# Mutations at the interface of a minibinder with toxin CcdB

The surface of the Devosia toxin CcdB covered by this binder combines nonpolar side chains on β-strands with loops that offer backbone groups and acidic residues. An 87-residue minibinder met it through its second and third helices. All structures and effects on binding described here were computed rather than measured, and may be mistaken.

Target sequence: MARYDVRSSADGYLYVEVQADILDQLNTRVVIPLMSLDVAPVPAGRLNPIIRVADVPLSLVTQYLAAVRASTLGPVVGSVAHEQDRISLALDMLLKGY

Starting binder: NSPEDRKKAQRLLNRLRRLIKNDKGLSKKEKEALRGLVKNMEIAFKKGDKANLRMYAKVFIRYAAEKGSDTVPAFREIAEEVVRLAQ

Predicted complex (target, then binder):
């Protein structure tokens, strides 16, 4: 389990893990859903970057950030580690407003 | 989507699961990823979530192709039919 892994989930959505790897001993994970552009909220600038998974564009819906039990996450279906700077800026916007 | 469409979609999704099981070009972890995406498609179909269903089908097909699956043409045909049944 690694930060920026894209996981499937039993609830039927894809999630990006955004929790630091040093915290892998916890039984919870902090995740952000990735959603189709057709059903995602209207993207709000740096808050909602468009992230590609297997070359498919998805909205990172940062304001839906949630903690889930690690046991509810499904298989890794990709990684978005190469987008870490954009994801960090989205988290900053959510949490700091800058 | 009619009761007949839901039954047909379930049969197609189960066919995807069998093809994943029998694929010779994918690792065990890659097969697990594809099975997870089939479950995402199944849930999206049952919820009537057409946009996410189409997205999961695209991710499924492209993932299999990127990882060197032997079965991509069959995967594409079946996944696209599931999407069509939801329209």
């Amino acid at each position: 389990m690694a930060r920026y892994d894209v996981r499937s989930s039993a609830d039927g959505y894809l999630y990006v893990e955004v929790q630091a790897d040093i915290l892998d001993q916890l039984n919870t994970r902090v995740v952000i859903p990735l959603m189709s552009l057709d059903v995602a909220p209207v993207p709000a600038g740096r808050l909602n970057p468009i992230i590609r998974v297997a070359d498919v564009p998805l909205s990172l819906v940062t304001q839906y950030l949630a903690a889930v039990r690690a046991s509810t996450l499904g298989p890794v279906v990709g990684s978005v580690a190469h987008e870490q700077d954009r994801i960090s800026l989205a988290l900053d916007m959510l949490l700091k407003g800058y | 989507n009619s009761p007949e469409d839901r039954k047909k979609a379930q049969r197609l999704l189960n066919r995807l699961r069998r093809l994943i099981k029998n694929d010779k070009g994918l690792s065990k972890k890659e097969k697990e990823a594809l099975r997870g995406l089939v479950k995402n498609m199944e849930i999206a179909f049952k919820k009537g979530d057409k946009a996410n269903l189409r997205m999961y089908a695209k991710v499924f097909i492209r993932y299999a192709a990127e990882k060197g699956s032997d079965t991509v043409p069959a995967f594409r045909e079946i996944a696209e039919e599931v999407v069509r049944l939801a329209q």

In the starting model, binder residues A33, L37 and Y63 gathered around target V77, while N40, I43, K47 and Y56 lined the target loop containing G12. Binder M55 and V59 rested on target L58 and V56, respectively, and binder R54 and R62 formed salt bridges with target D38 and D55. Each mutant was compared with the template, the best design up to that point. All mutations were in the binder.

## 1. A51L and K58L

The double mutant A51L/K58L ranked worse than the template. Both positions lay on helix 3, where A51 had grazed target S36, D38 and V39, and K58 had skimmed target V56. The mutant could not be placed reliably on the target, and neither leucine could be blamed individually.

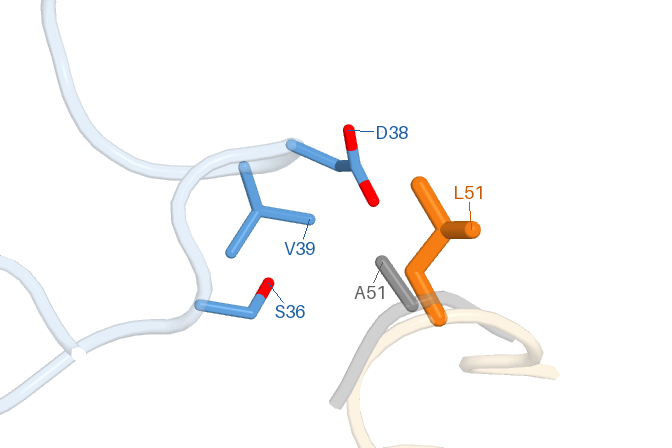
A51L beside target S36, D38 and V39, with the old side chain gray, the new one orange and target residues blue. Each close-up shows one of several predicted models, with close polar atoms joined by dashes; the description keeps to bonds found in a majority of the models.

## 2. V59M

V59M was predicted to weaken binding. The valine, on helix 3, had rested against target V56, whereas the methionine gave no dependable binding geometry. A long, flexible side chain may have fitted this nonpolar site less well than a compact, branched one.

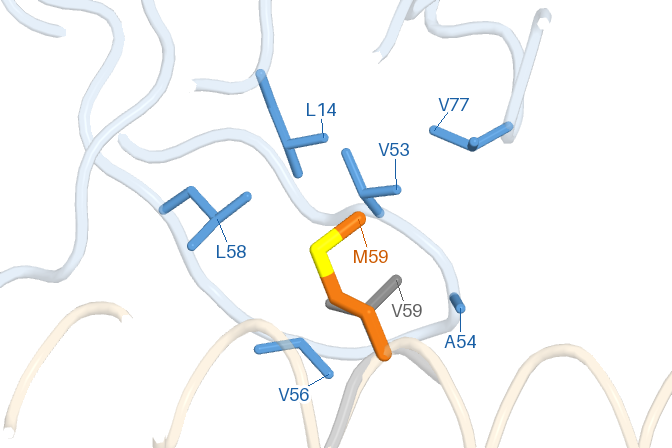
V59M laid onto the template's pose, near target L14, V53, V56 and L58.

## 3. A33V and Y63W

Together, A33V and Y63W came out far behind in the prediction. A33 on helix 2 and Y63 on helix 3 had both touched target V77. Enlarging both may have crowded that valine, although the uncertain model left their separate effects unknown.

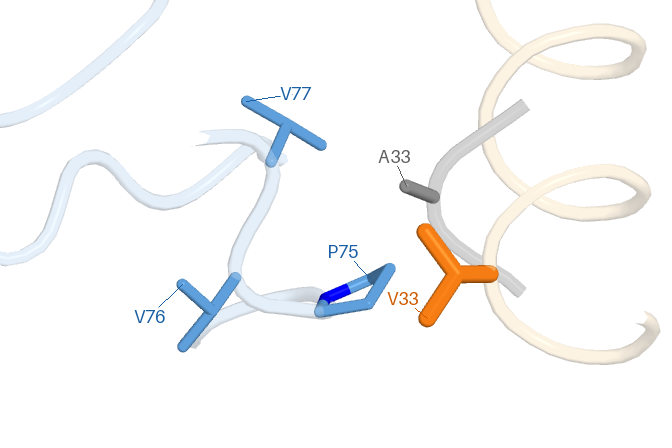
A33V beside target P75, V76 and V77.

## 4. N40M

N40M left computed binding about level. On helix 2, the asparagine had contacted target G12; methionine also reached S8, Y13 and L14, and binder M55 picked up target S36. The broader contact brought no evident benefit, so the template was kept.

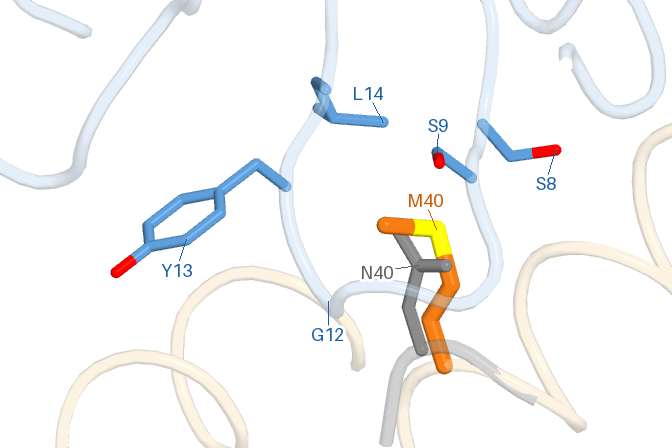
N40M among target S8, S9, G12, Y13 and L14.

## 5. A33L

The calculation strongly disfavored A33L. Alanine's methyl group had sat against target V77, and with leucine the complex became uncertain. This single mutation suggested that position 33 had little spare room, even for a nonpolar side chain.

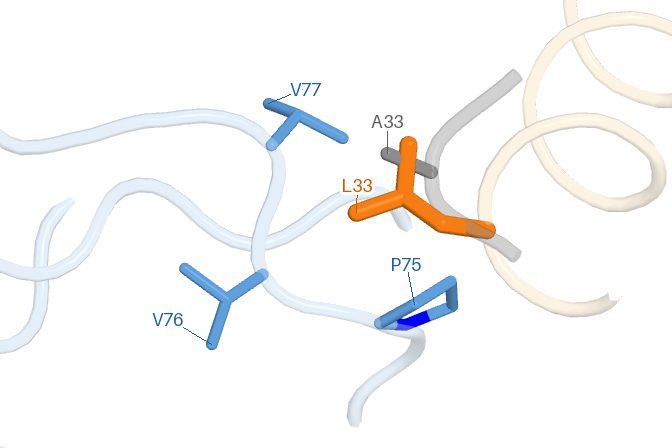
A33L next to target P75, V76 and V77.

## 6. L37R

With L37R, computed binding fell sharply. The leucine, one turn along helix 2 from A33, had also leaned on target V77. No trustworthy arrangement emerged for arginine, whose long, charged side chain was probably a poor substitute against this nonpolar surface.

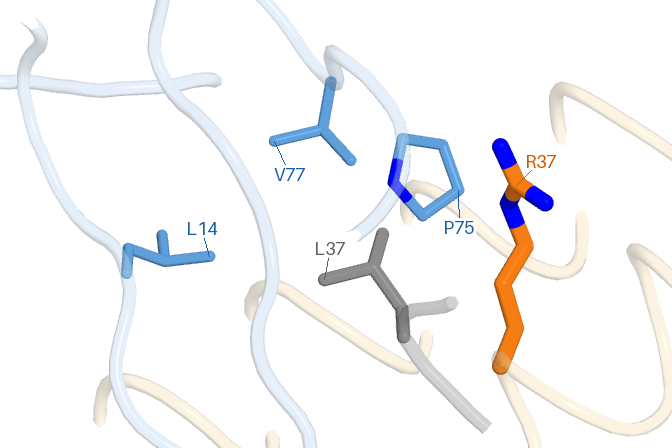
L37R near target L14, P75 and V77.

## 7. K58F

K58F ranked much worse. Lysine had only brushed target V56, yet phenylalanine left the binder's placement in doubt. So slight a contact did not explain the loss, although this and the earlier mutant containing K58L hinted that position 58 did not favor hydrophobic replacements.

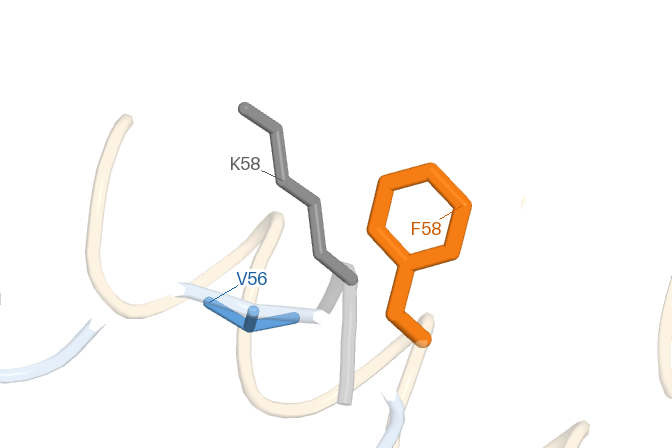
K58F beside target V56.

## 8. E32W

E32W neither gained nor lost appreciable ground in the prediction. The glutamate on helix 2 had scarcely reached target P75, whereas tryptophan lay against G74 and P75. Elsewhere, binder M55 gained target V56, binder V59 shifted from V56 to A54, and binder A33 lost target V77. The salt bridge from binder R62 to target D55 also disappeared, so gains and losses may have cancelled.

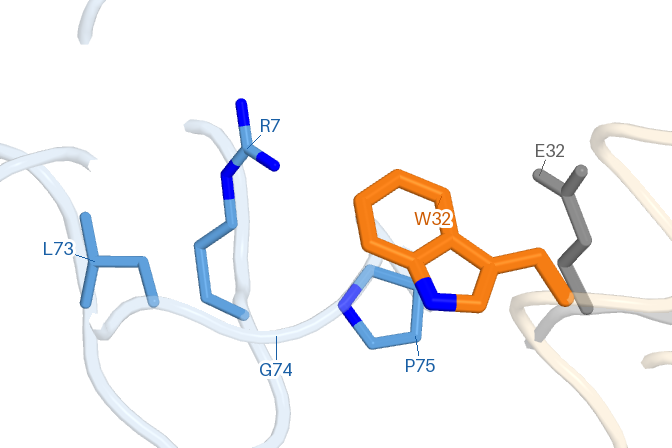
E32W near target R7, L73, G74 and P75.

## 9. L37I

L37I was predicted to weaken binding greatly. Leucine's contact with target V77 gave way to an unresolved interface. Isoleucine is equally large and similarly nonpolar but branches nearer the backbone, so the site appeared to depend on shape as well as hydrophobicity.

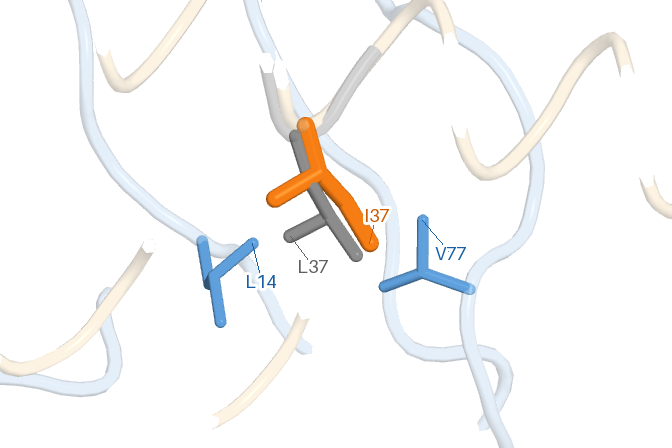
L37I beside target L14 and V77.

## 10. L37P

L37P also fell far behind in the calculation, and its position on the target was unreliable. Proline could hardly reproduce leucine's reach toward target V77 and, lacking a backbone NH, may have distorted helix 2.

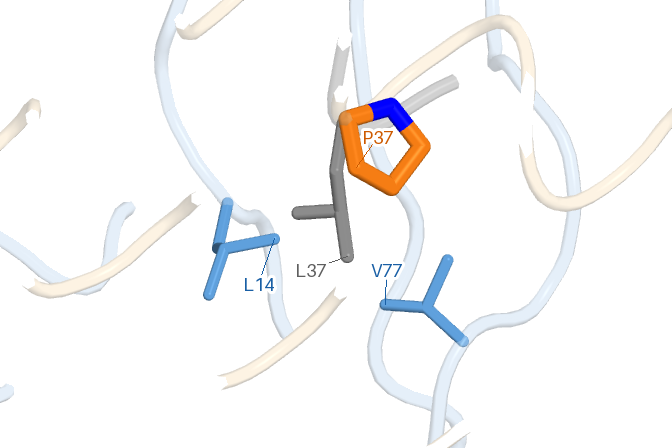
L37P with target L14 and V77.

## 11. E32Y

The ranking was essentially unchanged by E32Y. Tyrosine settled against target P75, which glutamate had only grazed. Aromatic rings often pair well with proline, but neither ring tried here improved on the template, suggesting that this contact was peripheral.

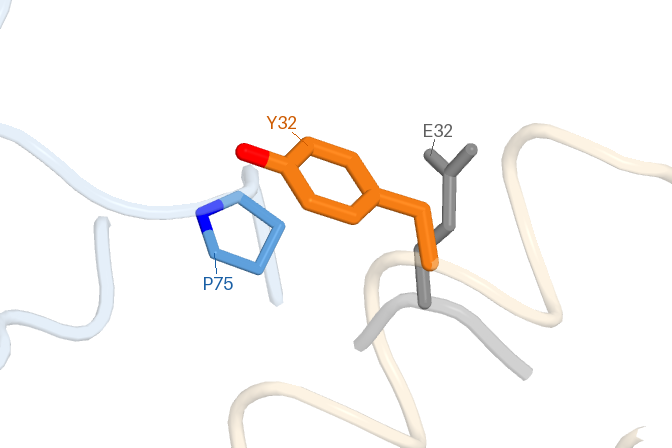
E32Y beside target P75.

## 12. K58E

K58E came out ahead in the prediction and became the template. Glutamate made fuller contact with target V56 than lysine had, while binder E66 lost its contact with target A54. No new salt bridge accounted for the gain. The acid may have stabilized helix 3 among the binder's nearby arginines, R54 and R62, which the hydrophobic replacements could not have done through charge.

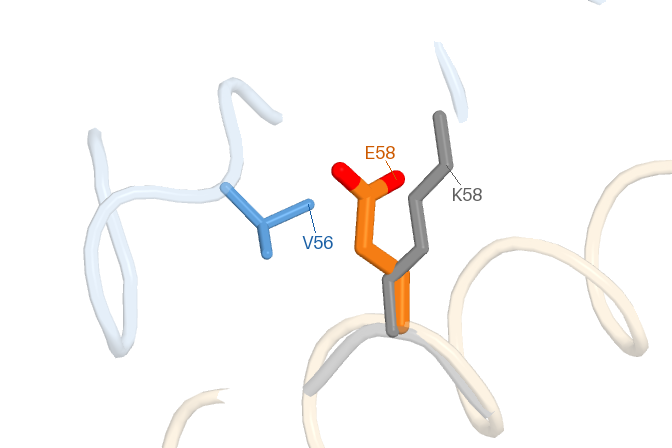
K58E next to target V56.

## 13. L37F and N40Q

Combining L37F with N40Q sent computed binding steeply down. These helix 2 positions had touched target V77 and G12, respectively, and neither contact could be established in the mutant. Earlier results made L37F the likelier cause, but glutamine was never tested alone.

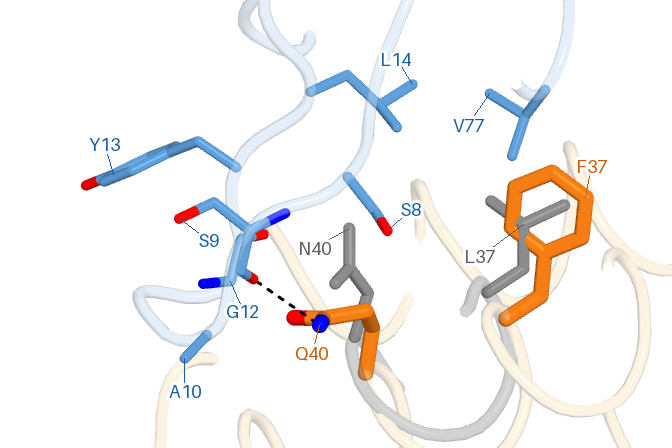
L37F and N40Q near target S9, G12, Y13, L14 and V77.

## 14. N52L

N52L was heavily disfavored by the calculation. The asparagine, on helix 3, had formed a hydrogen bond with the backbone of target S36. Leucine's side chain cannot make that bond, which may explain why no convincing complex was obtained.

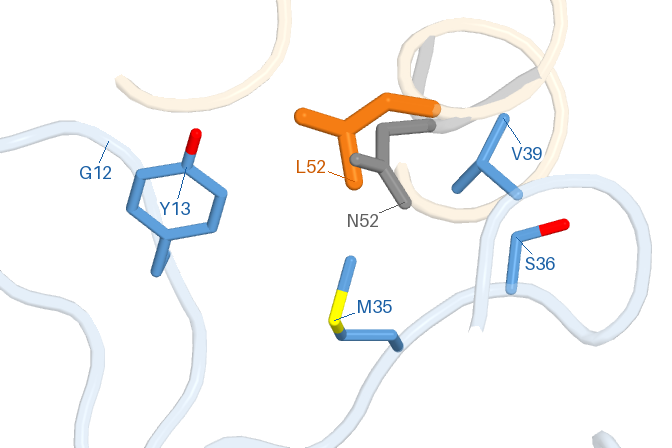
N52L laid onto the template's pose, near target M35, S36 and V39.

## 15. V59M with E58 present

Repeated on the template carrying K58E, V59M ranked far worse. Valine's contact with target V56 again gave way to an uncertain model. The result on both backgrounds supported the inference that methionine's length or flexibility did not suit this site.

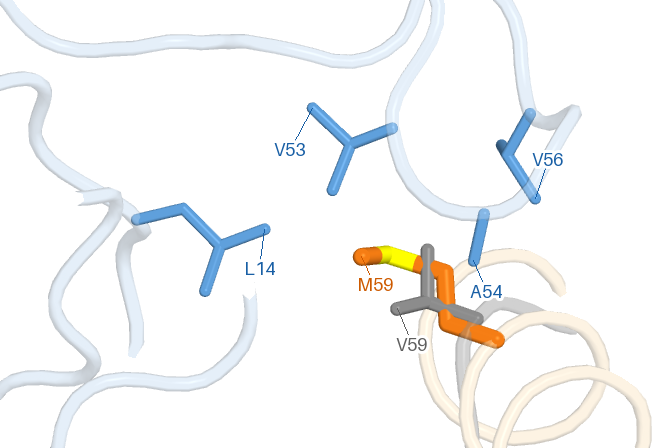
V59M among target L14, V53, A54 and V56.

## 16. N52D and Y63R

A large drop in computed binding followed N52D and Y63R. N52 had bonded to the backbone of target S36, and Y63 had covered target V77. Aspartate lacks asparagine's hydrogen-bond donor, and arginine would bring charge to a nonpolar patch. Either could have caused the poorly defined complex.

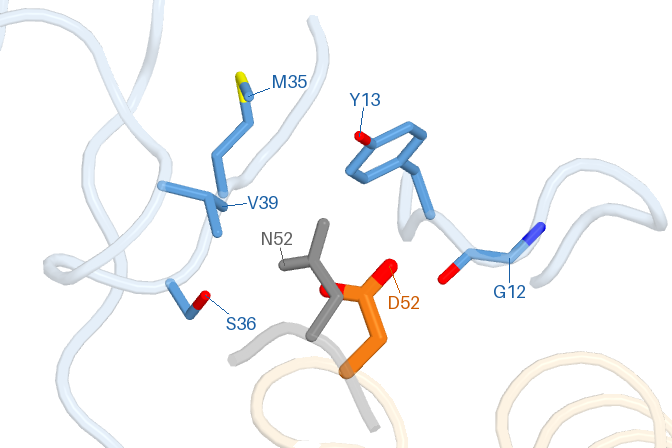
N52D near target Y13, M35, S36 and V39.

## 17. K47R

K47R was predicted to strengthen binding substantially and was carried forward. On helix 2, lysine had bonded to the backbone of target D11 in the starting model, but in the current template it only skimmed D11 and Y13. Arginine made that hydrogen bond and lay against Y13, while binder M55 gained contact with target M35. The flat guanidinium group, rich in hydrogen-bond donors, probably suited a loop offering both backbone carbonyls and an aromatic ring.

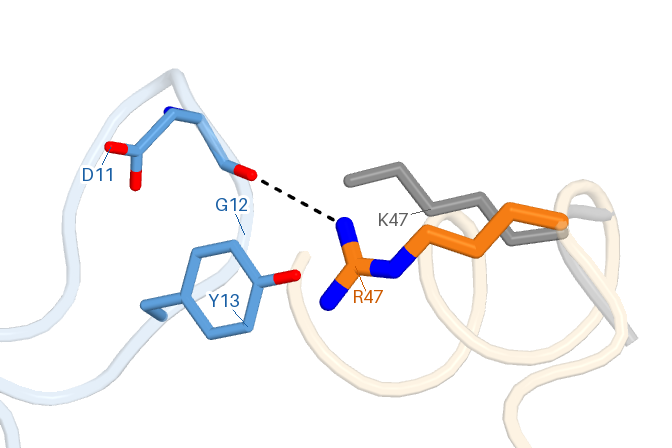
K47R beside target D11, G12 and Y13.

## 18. N40T and M55S

The pair N40T/M55S ranked better and became the template. N40 had touched target G12 and bonded to its backbone; threonine bonded instead to the backbone of S9 and contacted G12 and Y13. On helix 3, serine exchanged methionine's contacts with target L14, M35 and L58 for contact and a hydrogen bond with target S36.

Binder R47 also gained contact and a backbone hydrogen bond with target G12, and binder N52 reached target M35, although binder Y56 lost its bond to G12. The small hydroxyl side chains may have let the binder settle against the loops, but neither mutation could be credited alone.

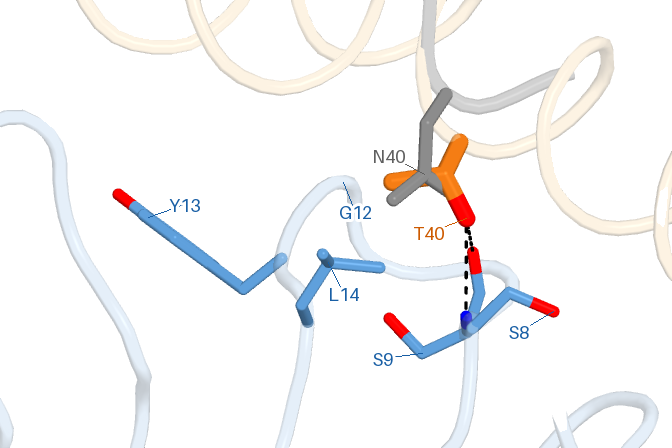
N40T among target S8, S9, G12, Y13 and L14.

## 19. E32F and V59I

E32F with V59I ranked about level with the template, which was retained. Phenylalanine made fuller contact with target P75 than glutamate had. Isoleucine kept target V56 and exchanged L14 for V53, perhaps tolerated because it shared valine's branching. Binder K39 reached target A10, and binder R62 no longer lay close to the like-charged target R52, but binder S55 lost its hold on target S36.

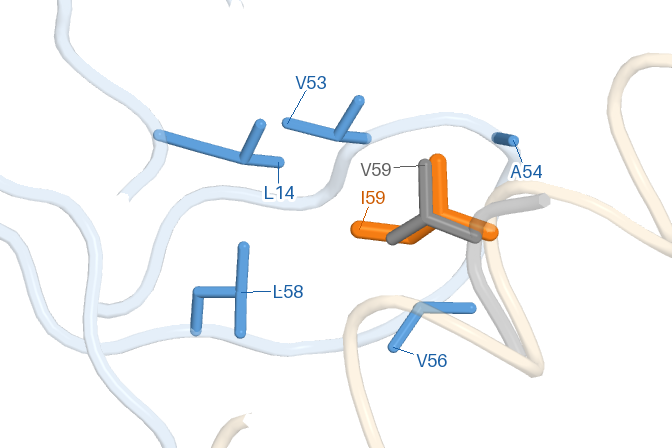
V59I among target L14, V53, A54, V56 and L58.

## What the predictions favor on this surface

The best design was mutant 18, carrying N40T, K47R, M55S and K58E. It ranked far better than the starting binder, and its interface was predicted with confidence.

Final binder: NSPEDRKKAQRLLNRLRRLIKNDKGLSKKEKEALRGLVKTMEIAFKRGDKANLRSYAEVFIRYAAEKGSDTVPAFREIAEEVVRLAQ

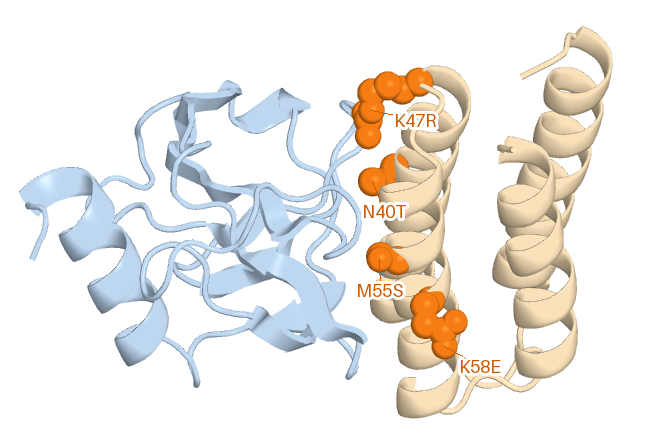
The final complex, with the target pale blue, the binder pale orange and side chains that differ from the start as orange spheres.

The predictions favored a close nonpolar fit around the target's strands. At target V77, this meant small A33, leucine specifically at binder position 37, and Y63, which was changed only in double mutants. Target L14 and V56 suited a compact, branched residue at binder position 59, while nearby position 58 favored glutamate.

Along the target's loops, the predictions favored hydrogen bonding: binder R47 to the D11 and G12 backbone, N52 to the S36 backbone, and, as a pair, T40 to the S9 backbone and S55 to S36. Binder Y56, which bonded to the backbone of target L14 and L34, and binder R62, which paired with target D55, were part of the modelled interface but were never mutated.

The calculations argued against enlarging binder A33, replacing L37, removing the N52 amide, or placing phenylalanine at 58 or methionine at 59. Aromatic residues at binder position 32 and methionine at 40 added contact without improving predicted binding.